# Reshaping an antibody interface with a bacterial TPM domain protein

The target is a bacterial TPM domain-containing protein, or one domain of it: MRQALLVLLVCLCLPSAADAQRLHKEKWYQEQWCSEHGGQAEVVLSDSTRADCITATHAVEHDFGPKWAEAIGQALYYSLQTGKRAGIVLILEDQRDRVYWLRLNSTIQHFKLPIDTWAIGAGAVN

The starting binder is an antibody Fv: VH: EVQLVQSGAEVKKPGESLKISCKGSGYDFSNSSIGWVRQMPGKGLEWMGMISLVISKIYYSEKFKVQVTISADKSISTAYLQWSSLKASDTAMYYCAREYVYQGKYESYWGQGTLVTVSS VL: DIVMTQTPLSLSVTPGQPASISCRSSQSLLGSSGISALHWYLQKPGQSPQLLIYEASNRASGVPDRFSGSGSGTDFTLKISRVEAEDVGVYYCMQDYRLPFTFGQGTKVEIK

In silico complex, binder last:
């Protein structure tokens, strides 16, 4: 009667939820979007911080959906540092991530924050 | 207090080279953009291109891309517009302009202009 | 390229009367934030252009409140509630939504 011990050992090898959620790394999305918009990626500023993408008109933060709130602060800070308009590209890898898109834009609209936003990824398709 | 001071008027012949300047003061030159705008006699404004000084990247209007060179020297807070071989059709007023967003507020300040006259 | 079309191209106004200038873009200038990347400049005779209105409706510093801007997306209007002698010059709309940035043709405003 040792079959129960083998079943319990198999159940202990589940992958972490974080590993199952990402189709591509943030840099993969950033490089494509930034190149398409004529920008320069990963710009090191005088305070040693790094802006994700600087275009002719915007300083743009790229983040996955769950980081939508953090992206606001970073976008506004890099706008301050560069004299460019603030921008956020929110990466939505599945339909469930669309809640973060709604939170981001409702917050921007309510407080009239001067931030332009873009959605990319498999979850951004209507 | 923000000032853009351009180099003086130029009278040139076709085929000559020219480099005109735009010196910025009263702000951090390195964290803004300088654009160049042409105004032909009796005509409207044409955007020629810009340099983003944060990243030292130059953007041209396709019309001007092979006709002029935009550059800057951050150490002396100066942007440049230059021609390798002037044509009579280059006769115009040339403006530099600083574009900057501060606290969500758009700002645009212009130099006094440089008149370039190209004639035989 | 985004084409900016101004109407009228010339406007003759009796002092103290209102003036209205239209600007239309060939593509929407509206960002997701609800801000339109449309600016108005005045070039007075013999002077450099100066910013009057930024982002469709915001007056630049030092601009009198007789100047107002409105519109969104593709259709924009500059209004002067009472034209004064110092308002004479050429008015331009300009977009910085997409490269290359472009100006309208200009509207010359003069006093009758």
């Amino acid at each position: 009667m040792r079959q129960a011990l083998l079943v319990l050992l198999v159940c202990l090898c589940l992958p972490s939820a974080a590993d199952a959620q990402r189709l591509h790394k943030e840099k993969w999305y950033q490089e494509q979007w930034c190149s398409e918009h004529g920008g320069q990626a990963e710009v090191v500023l005088s305070d040693s911080t790094r802006a994700d993408c600087i275009t002719a008109t915007h300083a743009v933060e790229h983040d996955f959906g769950p980081k939508w709130a953090e992206a606001i602060g970073q976008a506004l800070y890099y706008s301050l540092q560069t004299g460019k308009r603030a921008g956020i590209v929110l990466i939505l890898e599945d339909q469930r991530d669309r809640v973060y898109w709604l939170r981001l834009n409702s917050t921007i609209q309510h407080f009239k924050l001067p931030i332009d936003t873009w959605a990319i990824g498999a979850g951004a398709v209507n | 207090e923000v000032q853009l001071v351009q180099s003086g008027a130029e009278v040139k012949k076709p085929g000559e080279s020219l480099k005109i300047s735009c010196k910025g003061s009263g702000y951090d030159f390195s964290n803004s953009s300088i654009g160049w705008v042409r105004q032909m006699p009796g005509k409207g404004l044409e955007w020629m291109g810009m340099i983003s000084l944060v990243i030292s990247k130059i953007y041209y209007s396709e019309k001007f891309k092979v006709q002029v060179t935009i550059s800057a020297d951050k150490s002396i807070s100066t942007a440049y517009l230059q021609w390798s071989s002037l044509k009579a059709s280059d006769t115009a007023m040339y403006y530099c302009a600083r574009e900057y967003v501060y606290q969500g507020k758009y700002e645009s300040y212009w130099g006094q202009g440089t008149l370039v006259t190209v004639s035989s | 390229d985004i084409v900016m079309t101004q109407t009228p191209l010339s406007l003759s106004v009796t002092p103290g009367q209102p003036a209205s200038i239209s600007c239309r873009s060939s593509q929407s200038l509206l960002g997701s934030s609800g801000i339109s990347a449309l600016h108005w400049y005045l070039q007075k005779p013999g002077q450099s252009p100066q910013l009057l209105i930024y982002e469709a409706s915001n007056r630049a510093s030092g601009v009198p409140d007789r100047f107002s801007g409105s519109g969104s997306g593709t259709d924009f209007t500059l209004k002067i509630s009472r034209v004064e002698a110092e308002d004479v010059g050429v008015y331009y709309c300009m977009q910085d939504y997409r490269l290359p940035f472009t100006f309208g043709q200009g509207t010359k405003v003069e006093i009758k």

Binder residues carry H: for the heavy chain or L: for the light chain, and target residues have no prefix. Numbering is sequential along each chain.

The heavy chain meets the target around Gly38 to Val43, Ile54 to Ala56, and Thr82 to Arg85. The light chain shares Ala56 and Arg85, and also reaches Thr57 and the stretch from Pro114 to Thr117.

All structures and binding outcomes here come from computation, not measurement. Each round edits the best design so far, called the incumbent.

## Round 1: threonine in place of H:Ile55

With threonine in place of H:Ile55 in CDR-H2, predicted binding is improved, and the variant becomes the incumbent. Isoleucine rests against Gln40, Val43 and Ile54, and threonine keeps Gln40 and Ile54. A smaller branched side chain with a hydroxyl may better suit this partly polar patch.

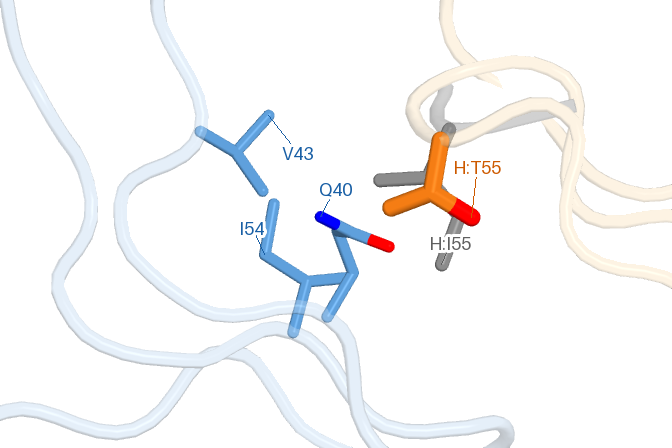
Threonine in place of H:Ile55 near Gln40, Val43 and Ile54, with the old side chain gray, the new one orange and target residues blue. Each close-up shows one of several predicted models, with close polar atoms joined by dashes; a bond that most other predictions lack is treated as absent in the text.

## Round 2: isoleucine in place of L:Ser33, tryptophan in place of L:His39

This pair ranks far worse. In the incumbent, L:Ser33 of CDR-L1 hydrogen-bonds to Asp116, and L:His39 to Arg85. The variant cannot be placed reliably on the target. Lost polar bonds or crowding could be responsible, but the two edits cannot be separated.

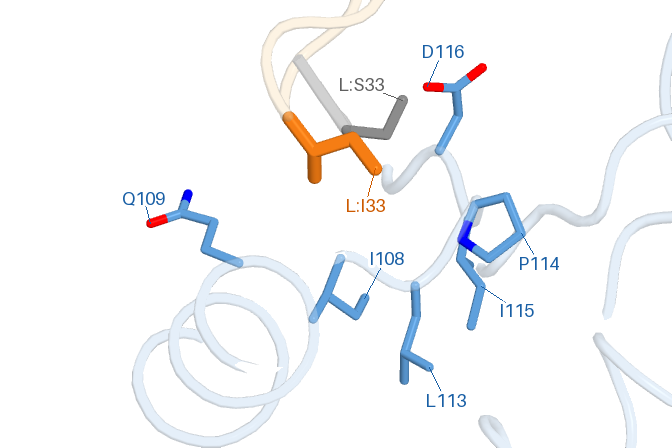
Isoleucine in place of L:Ser33, overlaid on the incumbent's pose near Pro114, Ile115 and Asp116.

## Round 3: serine in place of both H:Asn31 and H:Val54

Predicted binding is essentially unchanged by the two serines, so the incumbent stays. Position H:31 in CDR-H1 only grazes Gln81 to Gly83 with either residue, and serine at H:54 lies against Thr82 as valine does. Some contacts with Ala56 and Arg85 shift elsewhere, without evident net effect.

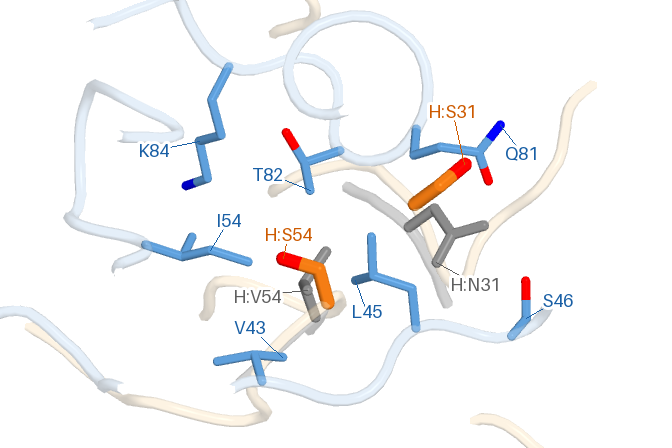
Serines in place of H:Val54 and H:Asn31, shown with Ile54, Gln81, Thr82 and Lys84.

## Round 4: phenylalanine in place of H:Ser33

This CDR-H1 variant is expected to be a much weaker binder. The serine hydrogen-bonds to Lys84, whereas phenylalanine yields no dependable model of the complex. The ring cannot replace that bond and probably lacks room.

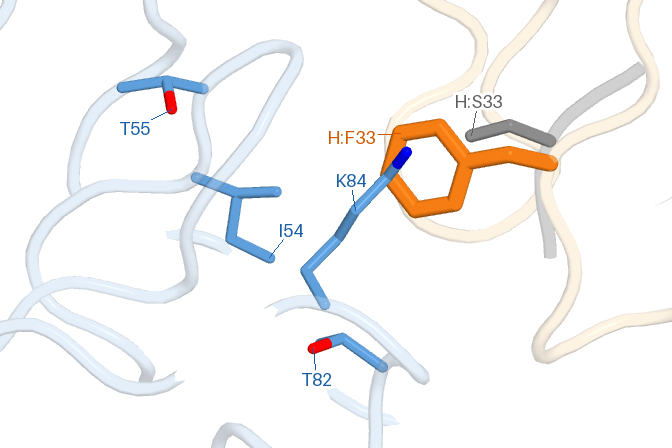
Phenylalanine in place of H:Ser33 beside Ile54, Thr55, Thr82 and Lys84.

## Round 5: lysine in place of H:Asn31, isoleucine in place of H:Thr55

Together these edits reduce predicted binding. Lysine stays at the margin, like asparagine, while isoleucine regains its contact with Val43. Given round 1, the return to isoleucine is the likelier cause, a reminder that extra contact need not help.

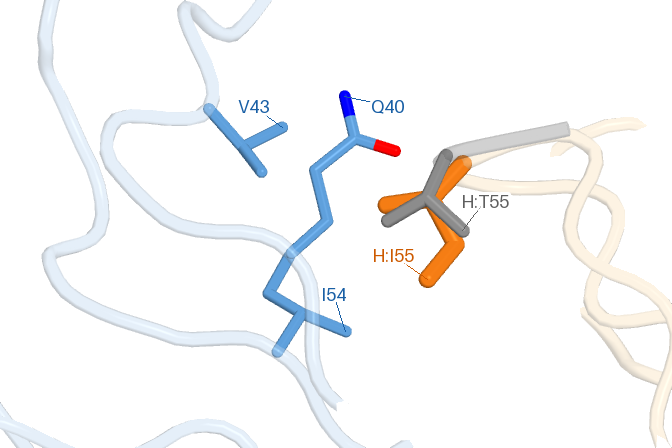
Isoleucine in place of H:Thr55 near Gln40, Val43 and Ile54.

## Round 6: tyrosine in place of H:Lys57

Predicted binding falls sharply with this CDR-H2 edit. Lysine lies along Gly39, while the tyrosine variant's position on the target is uncertain. A broad, rigid ring may fit poorly so close to the loop's backbone.

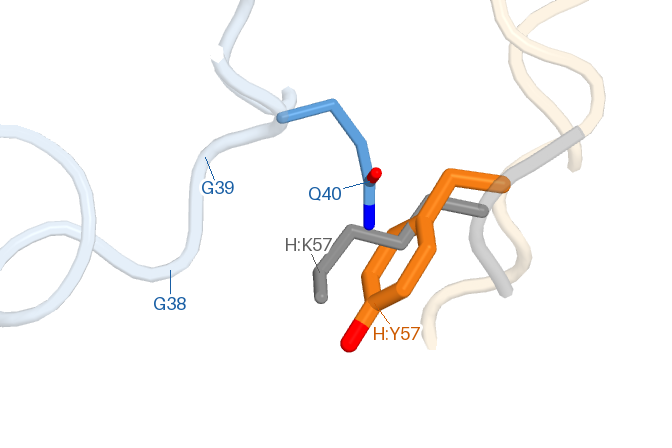
Tyrosine in place of H:Lys57 beside Gly38, Gly39 and Gln40.

## Round 7: tyrosine in place of L:Ala37, tryptophan in place of L:Leu99

The variant is expected to be a stronger binder, and both edits are carried forward. In CDR-L1, alanine hardly reaches Arg85, but tyrosine lies against Arg85 and Asp116 and hydrogen-bonds to the latter. In CDR-L3, tryptophan gives up most of leucine's contact with Ala56.

Elsewhere, H:Tyr59 gains a hydrogen bond to the Ala56 backbone and the L:Asp96 backbone gains one to Arg85, while L:Glu55 loses its salt bridge to Arg85. The new tyrosine is the more plausible source of the gain, although it is not tested alone.

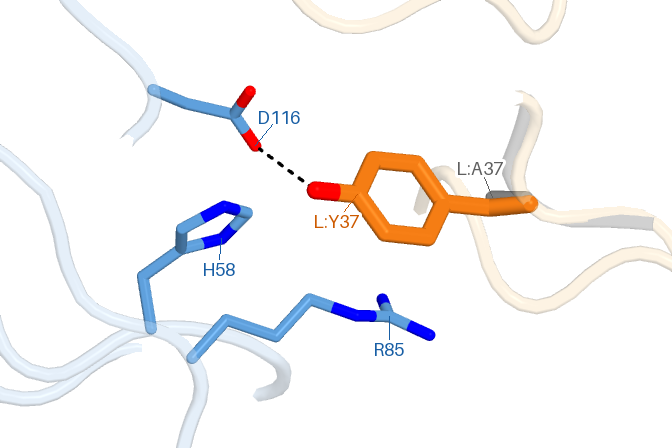
Tyrosine in place of L:Ala37 with His58, Arg85 and Asp116.

## Round 8: glutamine in place of L:Arg98, valine in place of L:Trp99

These CDR-L3 edits rank better and join the incumbent. Neither residue at L:98 makes lasting contact with the target. Valine restores packing against Ala56, and H:Ser52 gains a hydrogen bond to Lys84. A compact side chain may fit Ala56 better, though removing a positive charge could also help against a site bearing Lys84 and Arg85.

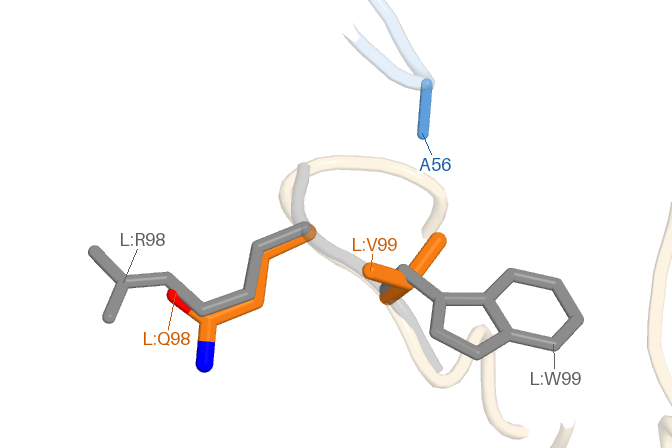
Valine in place of L:Trp99 and glutamine in place of L:Arg98, shown with Ala56.

## Round 9: serine in place of H:Asn31

On its own, this edit leaves predicted binding about level and is not kept. Asparagine now rests on Thr82, which serine only brushes. New contacts from H:Lys57 to the Gly39 backbone and from L:Ser33 to Pro114 may compensate, or the position may simply contribute little.

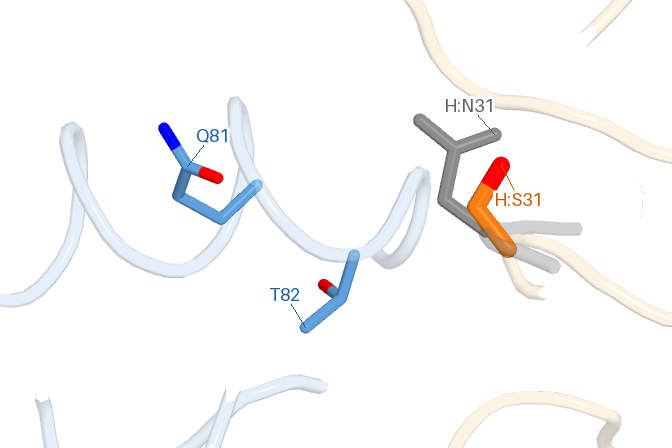
Serine in place of H:Asn31 beside Gln81 and Thr82.

## Round 10: leucine in place of both L:Ser32 and L:Tyr97

The two leucines greatly reduce predicted binding. At L:32 in CDR-L1, leucine keeps the backbone hydrogen bond to Asp116 but loses serine's bonds to the backbone and side chain of Thr117, a likely cost. At L:97 in CDR-L3, either residue merely skims Thr57 and Arg85.

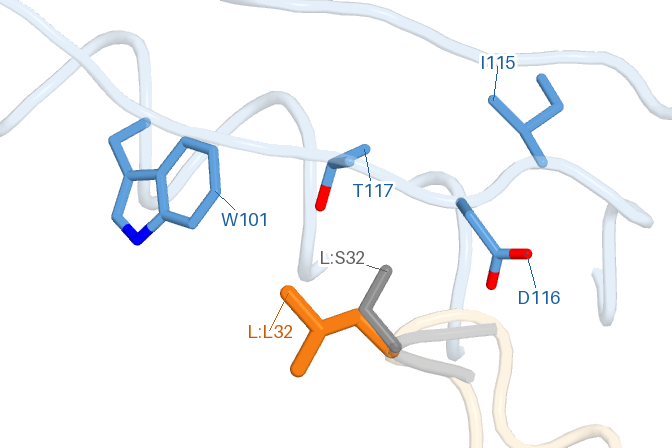
Leucine in place of L:Ser32 near Trp101, Ile115, Asp116 and Thr117.

## Round 11: leucine in place of L:Ser32

The single edit ranks worse. Leucine finds the target's Trp101, and its backbone bonds to Gln109 and Asp116, but this apparently does not repay the lost bonds to Thr117. H:Thr55 also loses a contact it has with Val43 in the incumbent. The steeper fall in round 10 suggests that L:Tyr97 matters too, for reasons its contacts do not reveal.

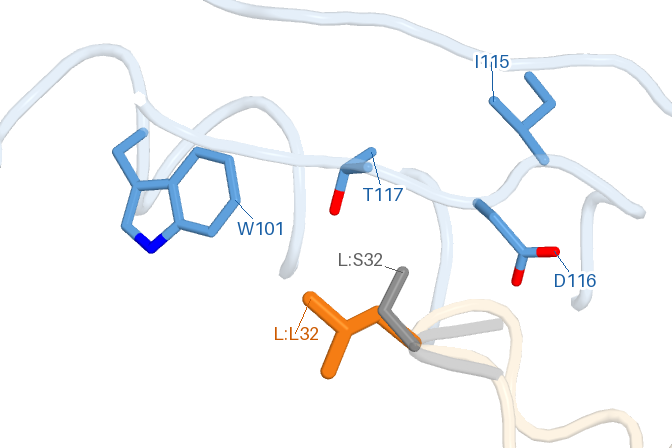
Leucine in place of L:Ser32, shown with Trp101 and Ile115 to Thr117.

## Round 12: tryptophan in place of H:Tyr100, alanine in place of L:Tyr37

A weaker binder is expected from this pair. Tryptophan in CDR-H3 keeps the contact with Gly83 and adds Thr82, which H:Val54 ceases to touch. Alanine surrenders tyrosine's packing on Arg85 and Asp116 and its hydrogen bond, probably the larger loss.

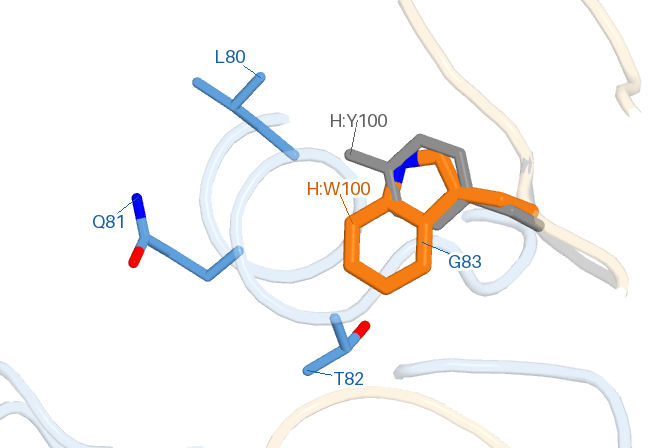
Tryptophan in place of H:Tyr100 beside Leu80 to Gly83.

## Round 13: threonine in place of H:Lys57, alanine in place of L:Tyr37

Predicted binding is reduced. Threonine trades contact with Gly39 for a hydrogen bond to Gln40, and H:Tyr100 gains one to the Leu80 backbone. Alanine again lets go of Asp116 and scarcely meets Arg85. Rounds 7, 12 and 13 all point toward tyrosine at L:37, though none isolates it.

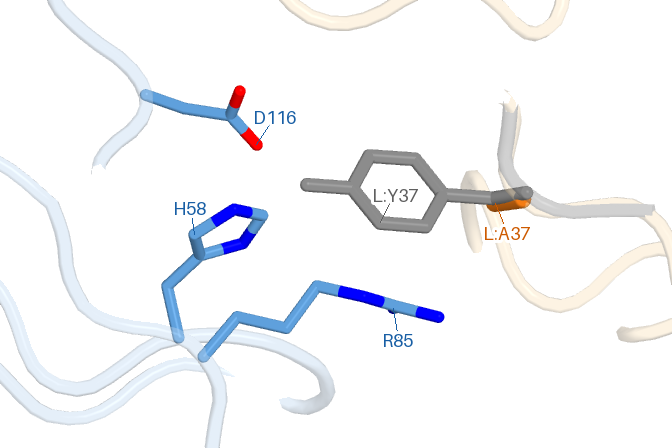
Alanine in place of L:Tyr37 near His58, Arg85 and Asp116.

## Round 14: tyrosine in place of H:Ser52, tryptophan in place of L:Asp96

With these edits to CDR-H2 and CDR-L3, the design ranks far worse. Tyrosine contacts Ile54 and Lys84 and bonds to the Thr82 backbone, but Lys84 loses its hydrogen bonds with H:Ser52 and H:Ser33, and neighboring CDR-H2 contacts rearrange. Tryptophan leans on Arg85 without aspartate's salt bridge or backbone bond. Packing appears a poor substitute for polar partners to these charged residues.

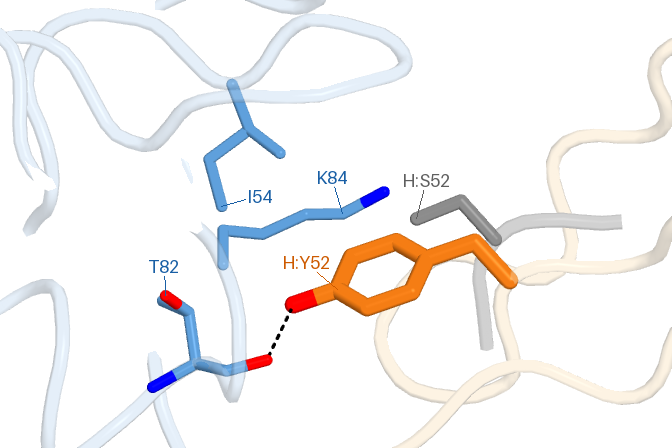
Tyrosine in place of H:Ser52 with Ile54, Thr82 and Lys84.

## Round 15: glycine in place of H:Met50, proline in place of H:Tyr59

This CDR-H2 pair is expected to give a much weaker binder. Both original residues press against Ala56, and tyrosine hydrogen-bonds to the backbones of Gly38 and Ala56. Glycine makes no stable contact, and proline only grazes Ala56. Contacts from H:Ser52, H:Thr55 and L:Val99 also disappear, suggesting a disturbance beyond the edited positions.

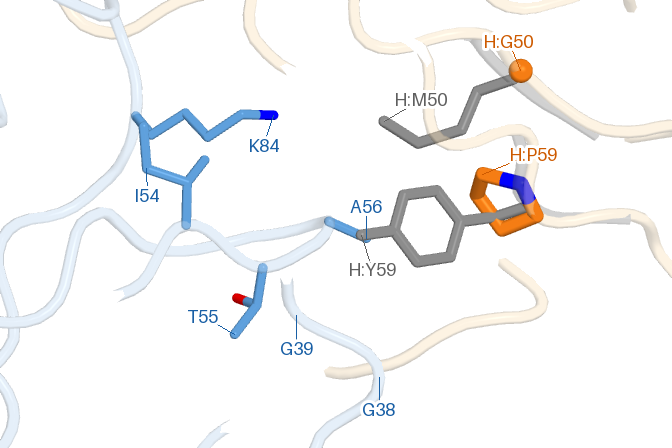
Proline in place of H:Tyr59 and glycine in place of H:Met50 near Gly38, Ala56 and Lys84.

## Round 16: histidine in place of H:Ser32, glutamate in place of L:Asp96

The variant ranks worse, and the incumbent stays. Histidine in CDR-H1, like serine, makes only glancing contact around Thr82. Glutamate keeps the salt bridge and backbone bond to Arg85 and adds packing, while H:Tyr102 reaches Leu80. These contacts do not explain the decline.

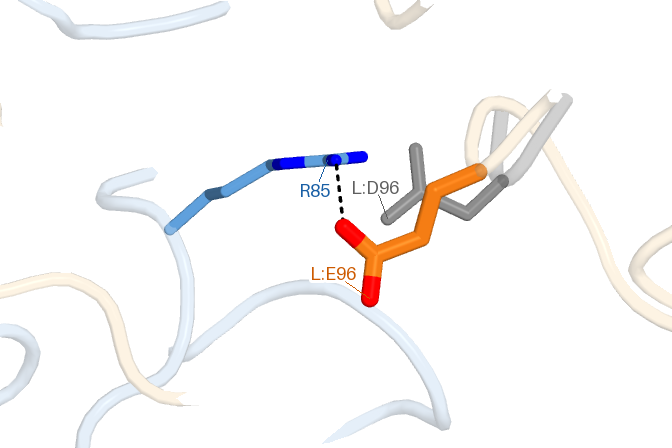
Glutamate in place of L:Asp96 beside Arg85.

## What the target asks of a binder

The best design is the incumbent from round 8: VH: EVQLVQSGAEVKKPGESLKISCKGSGYDFSNSSIGWVRQMPGKGLEWMGMISLVTSKIYYSEKFKVQVTISADKSISTAYLQWSSLKASDTAMYYCAREYVYQGKYESYWGQGTLVTVSS VL: DIVMTQTPLSLSVTPGQPASISCRSSQSLLGSSGISYLHWYLQKPGQSPQLLIYEASNRASGVPDRFSGSGSGTDFTLKISRVEAEDVGVYYCMQDYQVPFTFGQGTKVEIK

It differs from the start by H:Thr55, L:Tyr37, L:Gln98 and L:Val99. It ranks far better than the start, and its interface is predicted with confidence.

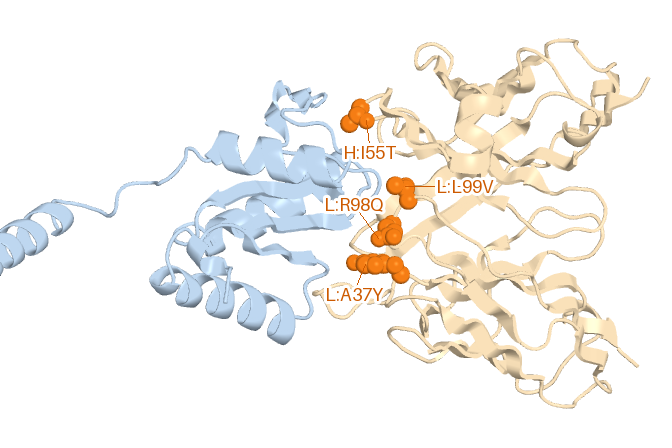
The final complex, with the target pale blue, the binder pale orange and side chains that differ from the start as orange spheres.

The predictions favor small hydrogen-bonding side chains at H:33 and H:52 for Lys84, and at L:32 and L:33 for Thr117 and Asp116. Around Arg85 they favor aspartate at L:96 and a tyrosine at L:37 that also reaches Asp116. Ala56 is best served by H:Met50, H:Tyr59 and a compact hydrophobic residue at L:99, and the Gln40 patch by threonine at H:55. Several of these preferences rest on paired edits. H:Tyr100 and H:Val101 complete the modelled interface at Gly83, while H:31 and H:54 tolerate serine.

The predictions argue against aromatic bulk at H:33 and H:57, and probably at H:52 and L:96. They also discourage trimming away the side chains around Ala56, or trading a well-placed hydrogen bond or salt bridge for more hydrophobic surface.